# Mutating an antibody Fv against a GIY-YIG nuclease family protein

Our target is a GIY-YIG nuclease family protein from a Rhodospirillales bacterium.

Target sequence: MLNIPRSGQKIFEVAIYNSDVQDLASRHRQHPGFDERWSRPQMRNVVARTESEARDLIAQRFPPEKGFVIQKVCQGRF

Starting Fv, each chain numbered sequentially: VH: QVQLVQSGAEVKKPGSSVKVSCKASGYTSTGSLFNWVRQAPGQGLEWMGWIRPSRDQKYYNPKFKGRVTITADKSTSTAYMELSSLRSEDTAVYYCARTRLMMGMRYWGQGTTVTVSS VL: DIVMTQSPDSLAVSLGERATINCRSSQSLLDDNGDNYLEWYQQKPGQPPKLLIYKASKLASGVPDRFSGSGSGTDFTLTISSLQAEDVAVYYCFHNLRSPYTFGGGTKVEIK

In silico complex, binder last:
Amino acid sequence: MLNIPRSGQKIFEVAIYNSDVQDLASRHRQHPGFDERWSRPQMRNVVARTESEARDLIAQRFPPEKGFVIQKVCQGRF
Amino acid sequence: QVQLVQSGAEVKKPGSSVKVSCKASGYTSTGSLFNWVRQAPGQGLEWMGWIRPSRDQKYYNPKFKGRVTITADKSTSTAYMELSSLRSEDTAVYYCARTRLMMGMRYWGQGTTVTVSS
Amino acid sequence: DIVMTQSPDSLAVSLGERATINCRSSQSLLDDNGDNYLEWYQQKPGQPPKLLIYKASKLASGVPDRFSGSGSGTDFTLTISSLQAEDVAVYYCFHNLRSPYTFGGGTKVEIK
């Protein structure tokens, strides 16, 4: 569900992949916990005031210790 | 078999630093996360931080931030934990533990006893 | 920080009987993928901890099937279906949903 940004907030589009899934896929192996789709970037929208805040919010949902990598962050329309 | 072998026991004075090593053998690097966990005498387990050597990523428990440094040397498969400004409360057994692909800390070092006394 | 609360602090159970240990987290340990990032560890005196259960209910390799984990969200249980002498230890729950990670306070299990 996409929340409408409040004053001072923006919508950021974040590309995320999982480097462990990607490495395992290159060796024709499956990750025990994450779908193979994570071997390629997946887009997520997040509402935040700054890019730094957007990265922090994404890292809470897709932590780097679990192999998740933010490929890029773009400020979207709105 | 994966084994984690830690450096030997240390006796330290307050205000000094200690660096504990943890050498891993027989492991693959993909998805490896090394944790440091300590246990003071008669107390429970306390998580200190992790390092993911493959991407040189790390996180320190805020309780220890500023005093703990965790590093790794991929060429020797060795992780290190350094705790500075030692206090008597830092007297504990320090463990390294490895998890892979978030399937739990399956491999543990034997522990390193650090005693801080004046 | 997510606080992990175990109960009871200690437990005495007769050989062959069921032992039940509870763990409660201050926040849900369920991720977007539907996994509960809750682990159980066994520790005997003078030894490092040993992994029993990961993702709340998955039995680690080499762990006897008398150990099982259950629960979701904030309430979790470790069950030993038939206590053996070698199961005398302290048991810890641990979350790894996101950093910082924390352990519960531990539950000592003894033979009655």

Every structure and outcome here is a prediction, with no affinity measurement behind it.

## VH R52K, VL N33F

Our first candidate, VH R52K with VL N33F, is computed to be favorable and becomes the incumbent. Residues I give without VH or VL belong to the target. In CDR-H2, VH Lys52 keeps arginine's salt bridge to Asp20 but gives up hydrogen bonds to the Pro64 and Glu65 backbone. In CDR-L1, VL Phe33 trades a hydrogen bond to Gly33 for packing against Phe34, Trp38, Phe62 and Phe68. Covering that aromatic cluster plausibly helps, though we cannot separate the two mutations.

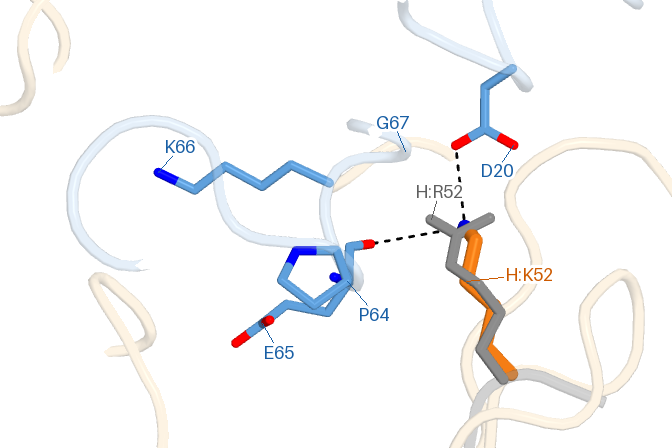
VH R52K near Asp20, Pro64 and Glu65, with the old side chain gray, the new one orange and target residues blue. Here and below, any dashes link polar atoms that lie close in one sampled model; the text counts only contacts that most of the models share.

## VH G31Q/L33T, VL S99T

Against that incumbent, VH G31Q/L33T with VL S99T is computed to be unfavorable. VH Gln31 hydrogen-bonds to Asp23, but glycine's backbone bond to Asp20 goes, as does VH Thr30 packing on Asp23 and Leu24. Glu65 loses its packing with VH position 33 and a hydrogen bond from VL position 99.

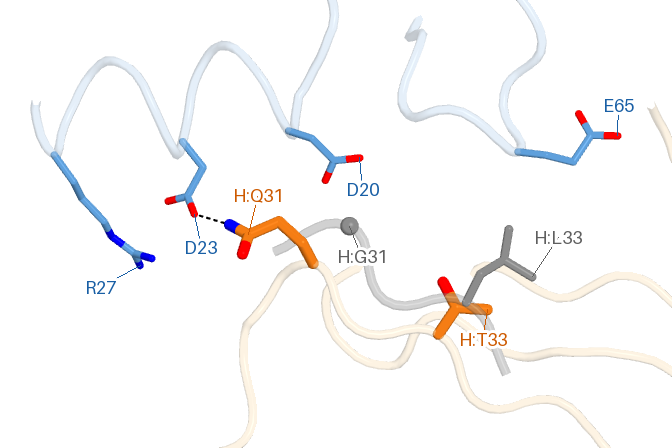
VH G31Q/L33T with Asp20, Asp23 and Glu65.

## VH L33F, VL F33Y

Pairing VH L33F with VL F33Y is computed to be strongly unfavorable. VH Phe33 only grazes Glu65, where leucine packed. VL Tyr33 keeps just Phe34 of the four aromatic partners, perhaps because its hydroxyl fits poorly among them.

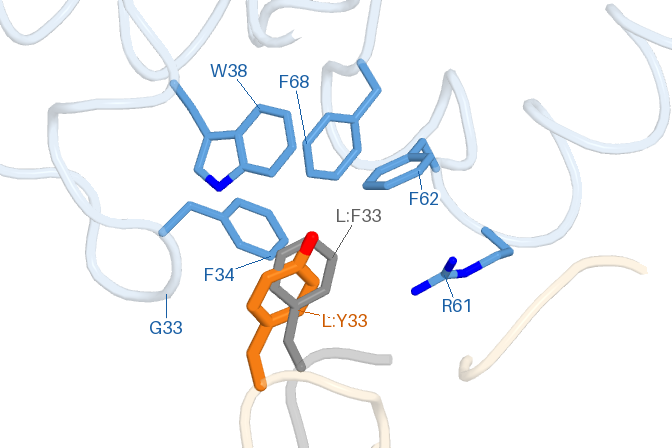
VL F33Y beside Phe34, Trp38, Phe62 and Phe68.

## VH G31Y/R55V, VL F33Y

For VH G31Y/R55V with VL F33Y, the computed outcome is strongly unfavorable. VL Tyr33 now hydrogen-bonds to Trp38, yet still misses Phe62 and Phe68. VH Tyr31 takes over the Asp23 and Leu24 contacts from VH Thr30, more a swap than a gain, and VH Val55 loses Val69.

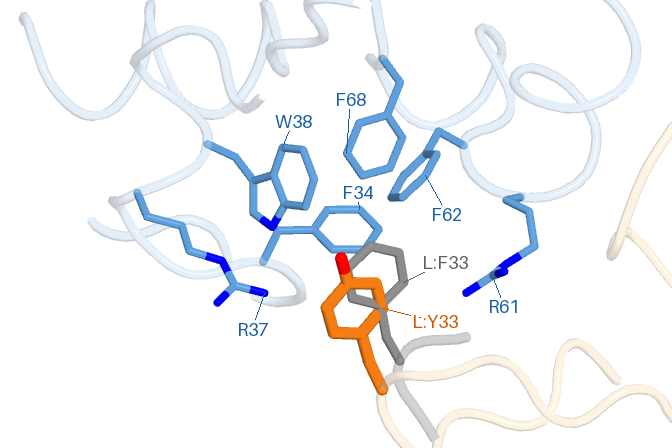
VL F33Y with Phe34, Trp38, Phe62 and Phe68.

## VH K52E, VL D31G

VH K52E plus VL D31G is computed to be highly unfavorable. Two salt bridges disappear: VH Lys52 to Asp20, and VL Asp31 to Lys66. Glutamate is probably repelled by Asp20 and Glu65, and a new bridge from VH Arg55 to Asp20 evidently cannot compensate.

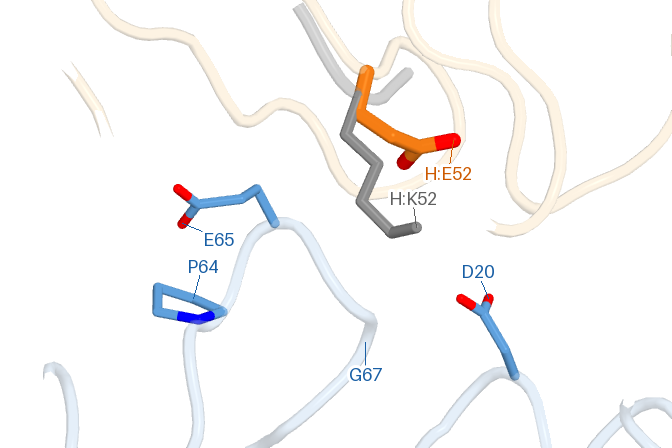
VH K52E near Asp20 and Glu65.

## VH G31S/L33R/R100Y

Next comes VH G31S/L33R/R100Y, computed to be unfavorable. VH Ser31 loses the backbone bond to Asp20, and VH Arg33 exchanges packing on Glu65 for a bond to its backbone. VH Tyr100, like the arginine before it, hardly reaches the target. Once more, VH Thr30 stops packing on Asp23 and Leu24.

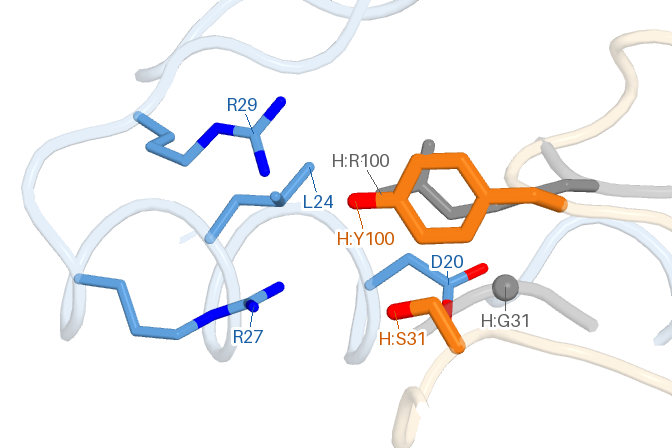
VH R100Y and G31S with Asp20, Leu24 and Arg27.

## VH R100Q/L101R, VL N96Q

The combination of VH R100Q/L101R and VL N96Q is computed to be unfavorable. In CDR-H3, VH Leu101 lies against Asp20, Leu24, His31 and Pro32; arginine keeps only Pro32, suggesting that a compact hydrophobe suits this spot. VH Gln100 makes no lasting contact, while VL Gln96 adds a backbone bond to Lys66.

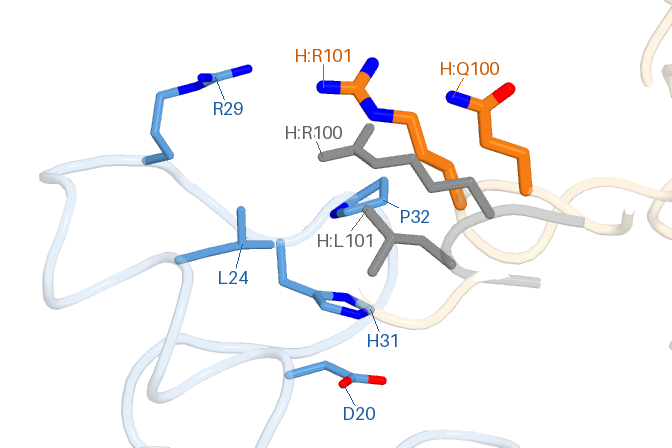
VH L101R and R100Q near Leu24, His31 and Pro32.

## VH W50R/M102H, VL F33I

VH W50R/M102H with VL F33I is computed to be very unfavorable. The complex cannot be placed reliably, so we have no new contacts to read. We can only note what is replaced: side chains that packed on Glu65, Lys66 and the aromatic cluster.

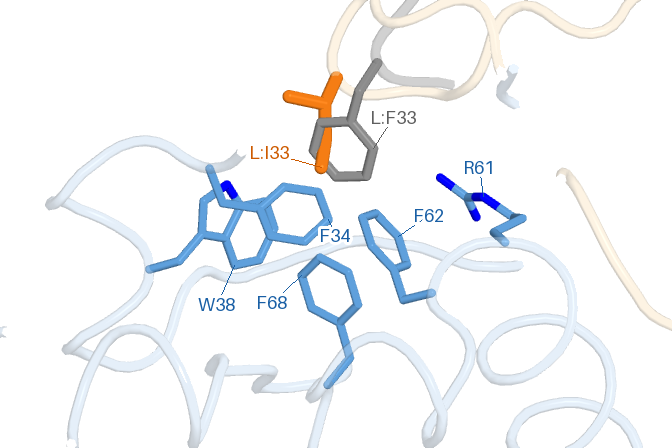
VL F33I with Phe34, Trp38, Phe62 and Phe68.

## VH Q57V/M102G

VH Q57V/M102G is computed to be roughly neutral, and the incumbent stays. VH Val57 gives up a marginal contact with Pro64, and VH Gly102 loses methionine's packing on Lys66. The salt bridge from VL Asp31 to Lys66 also goes, so these contacts seem dispensable.

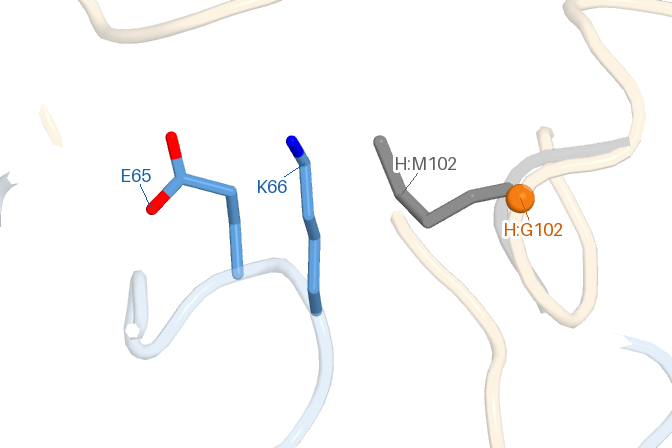
VH M102G near Glu65 and Lys66.

## VH G31N/R100Y, VL F33N

With VH G31N/R100Y and VL F33N, the computed result is strongly unfavorable. No dependable binding geometry emerges. Losing the ring from the aromatic cluster is one suspect; replacing the glycine that bonded to Asp20 is another.

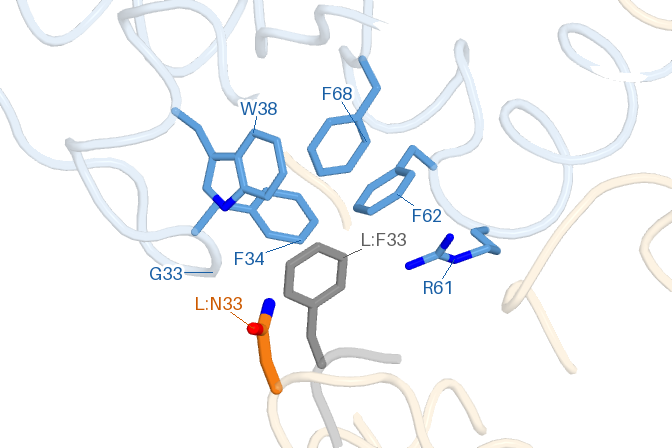
VL F33N with Gly33, Phe34, Trp38 and Phe62.

## VH R55L, VL N96F

VH R55L alongside VL N96F is computed to be unfavorable. Locally it looks reasonable: VH Leu55 still packs on Val69, and VL Phe96 gains contacts with Glu65 and Lys66. But VH Thr30 lets go of Asp23 and Leu24, which may outweigh those gains.

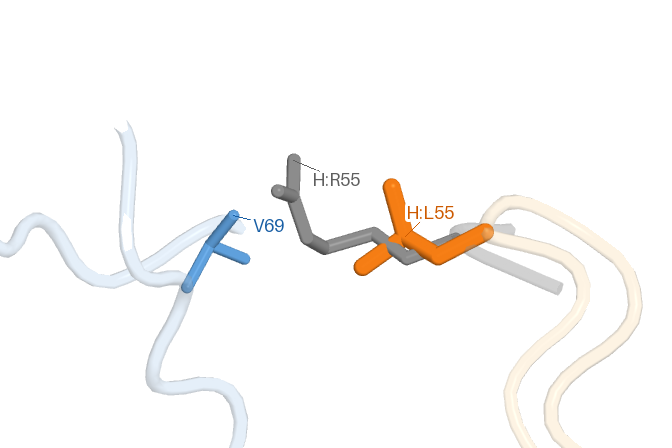
VH R55L beside Val69, with the old binder overlaid on the new pose.

## VH R55G, VL N96K

Now take VH R55G with VL N96K, computed to be strongly unfavorable. Glycine loses Val69, and VL Lys96, like asparagine, only brushes Lys66, whose charge it shares. Asp20 loses both its VH Lys52 salt bridge and its VH Leu101 packing, possibly the larger cost.

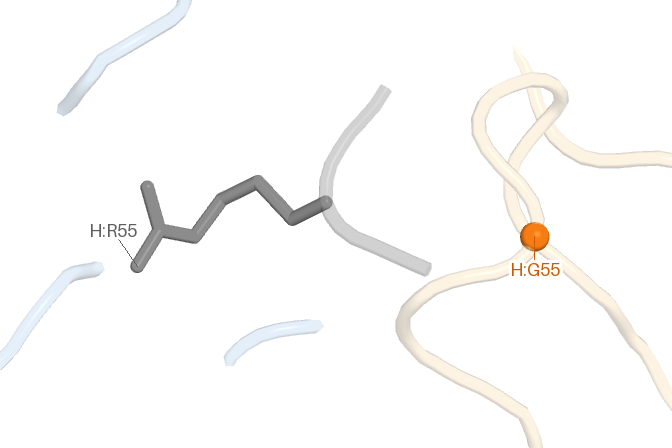
VH R55G with the old binder overlaid on the new pose and no target residue near enough to draw.

## VH W50Y, VL D32S/Y37F

VH W50Y with VL D32S/Y37F is computed to be markedly unfavorable. Both new rings keep their partners, Glu65 and Lys66 respectively, and VL Ser32 gains a bond to the Arg61 backbone. Elsewhere, Glu65 loses VH Leu33 packing and the VL Tyr101 hydrogen bond, and Lys66 its salt bridge. These changes do not clearly explain so large a drop.

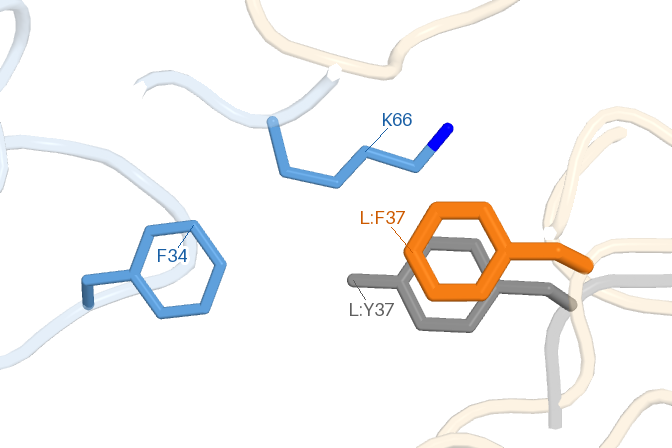
VL Y37F near Phe34 and Lys66.

## VH R55F/M102H, VL N96D

The computed effect of VH R55F/M102H with VL N96D is strongly unfavorable. VH His102 and VL Asp96 add hydrogen bonds at Glu65 and Lys66, respectively. However, VH Phe55 packs on Ser19 instead of Val69, and VH Leu101 leaves Asp20. Extra hydrogen bonds alone do not ensure a better design.

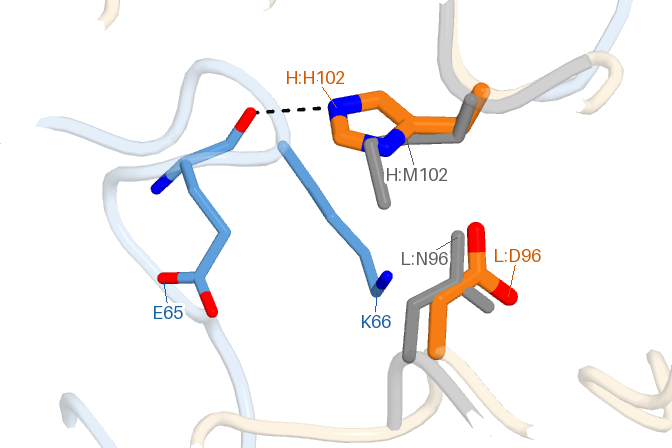
VH M102H and VL N96D with Glu65 and Lys66.

## VH K52G/M102Q, VL S99Q

VH K52G/M102Q plus VL S99Q is computed to be deeply unfavorable. The modelled complex is too uncertain to inspect. Removing the charge that paired with Asp20 and the serine that bonded to Glu65 could both contribute.

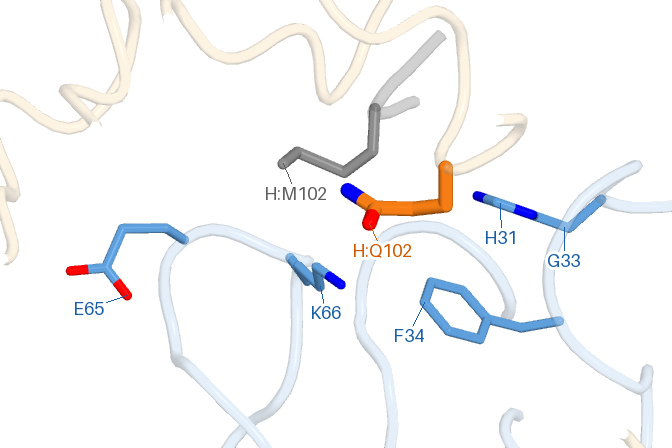
VH M102Q near Phe34, Glu65 and Lys66.

## VH M102G, VL Y37W/Y101H

VH M102G with VL Y37W/Y101H is computed to be favorable, and we carry all three mutations forward. VH Gly102 again leaves Lys66, which also loses its salt bridge, but VL Trp37 still packs there with a broader ring. VL His101 preserves the hydrogen bond to Glu65, and VL Arg98 newly packs on Gln60. Perhaps glycine makes room for tryptophan, though no candidate isolates that pairing.

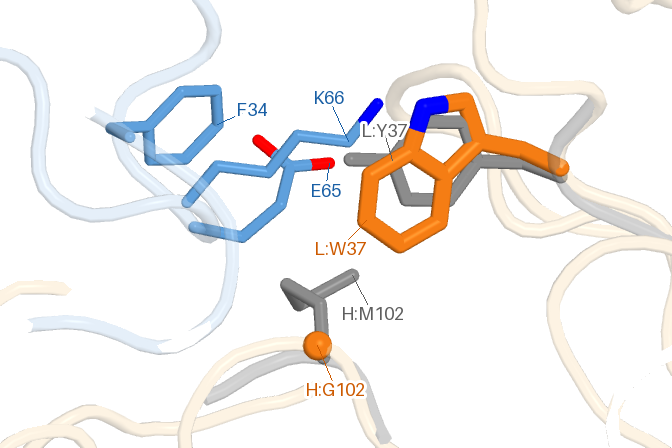
VL Y37W and VH M102G with Phe34, Glu65 and Lys66.

## VH T30D/L33Y, VL F33N

Relative to the new incumbent, VH T30D/L33Y with VL F33N is computed to be strongly unfavorable. VH Asp30 loses threonine's contacts with Asp20, Asp23 and Leu24, plausibly through charge repulsion. VH Tyr33 still packs on Glu65, but VL Asn33 merely skims Gly33 and Phe34, abandoning the aromatic packing.

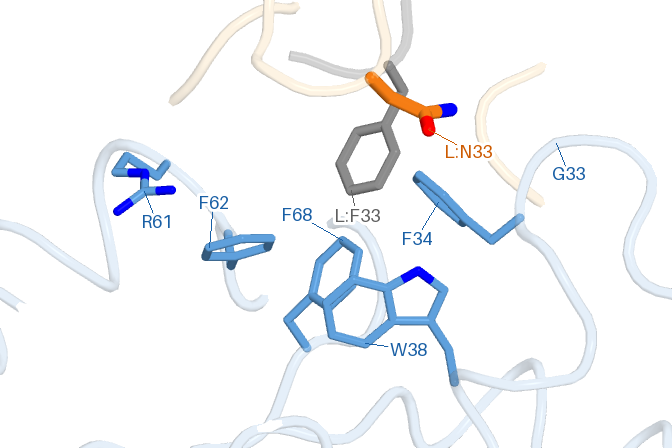
VL F33N beside Gly33, Phe34, Trp38 and Phe68.

## What this target wants

Our best design carries VH R52K/M102G and VL N33F/Y37W/Y101H. It is computed to be far more favorable than the start, with moderate confidence in its interface.

Final Fv: VH: QVQLVQSGAEVKKPGSSVKVSCKASGYTSTGSLFNWVRQAPGQGLEWMGWIKPSRDQKYYNPKFKGRVTITADKSTSTAYMELSSLRSEDTAVYYCARTRLGMGMRYWGQGTTVTVSS VL: DIVMTQSPDSLAVSLGERATINCRSSQSLLDDFGDNWLEWYQQKPGQPPKLLIYKASKLASGVPDRFSGSGSGTDFTLTISSLQAEDVAVYYCFHNLRSPHTFGGGTKVEIK

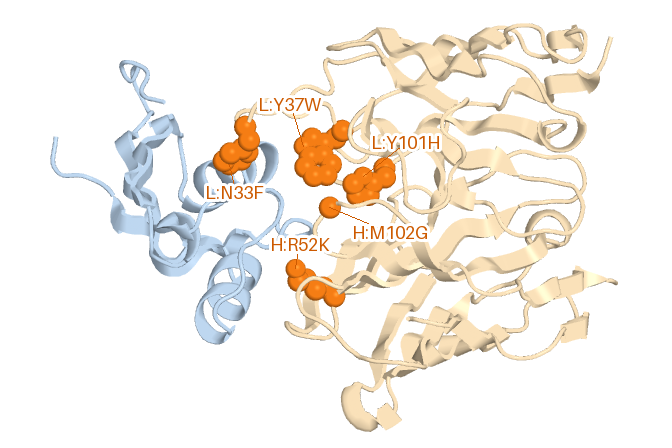
The whole final complex, target pale blue and binder pale orange, with side chains that differ from the start as orange spheres.

So what do the predictions favor? They favor phenylalanine at VL 33, against Phe34, Trp38, Phe62 and Phe68. Along the helix bearing Asp20, Asp23 and Leu24, they favor threonine at VH 30, glycine at VH 31, a positive charge at VH 52 and leucine at VH 101. Arginine stays at VH 55, against Ser19 and Val69, and aspartate at VL 32 pairs with Arg61.

On the target's loop, the favored design packs VH Leu33 and Trp50 against Glu65, which hydrogen-bonds to VL Ser99 and His101. VL Trp37 lies against Lys66, and VH 102 needs no side chain.

Since mutations always come in groups, each preference is an inference. Still, the predictions argue against tyrosine, isoleucine or asparagine at VL 33, acidic side chains facing Asp20 and Asp23, and new contacts gained at the expense of those along that helix.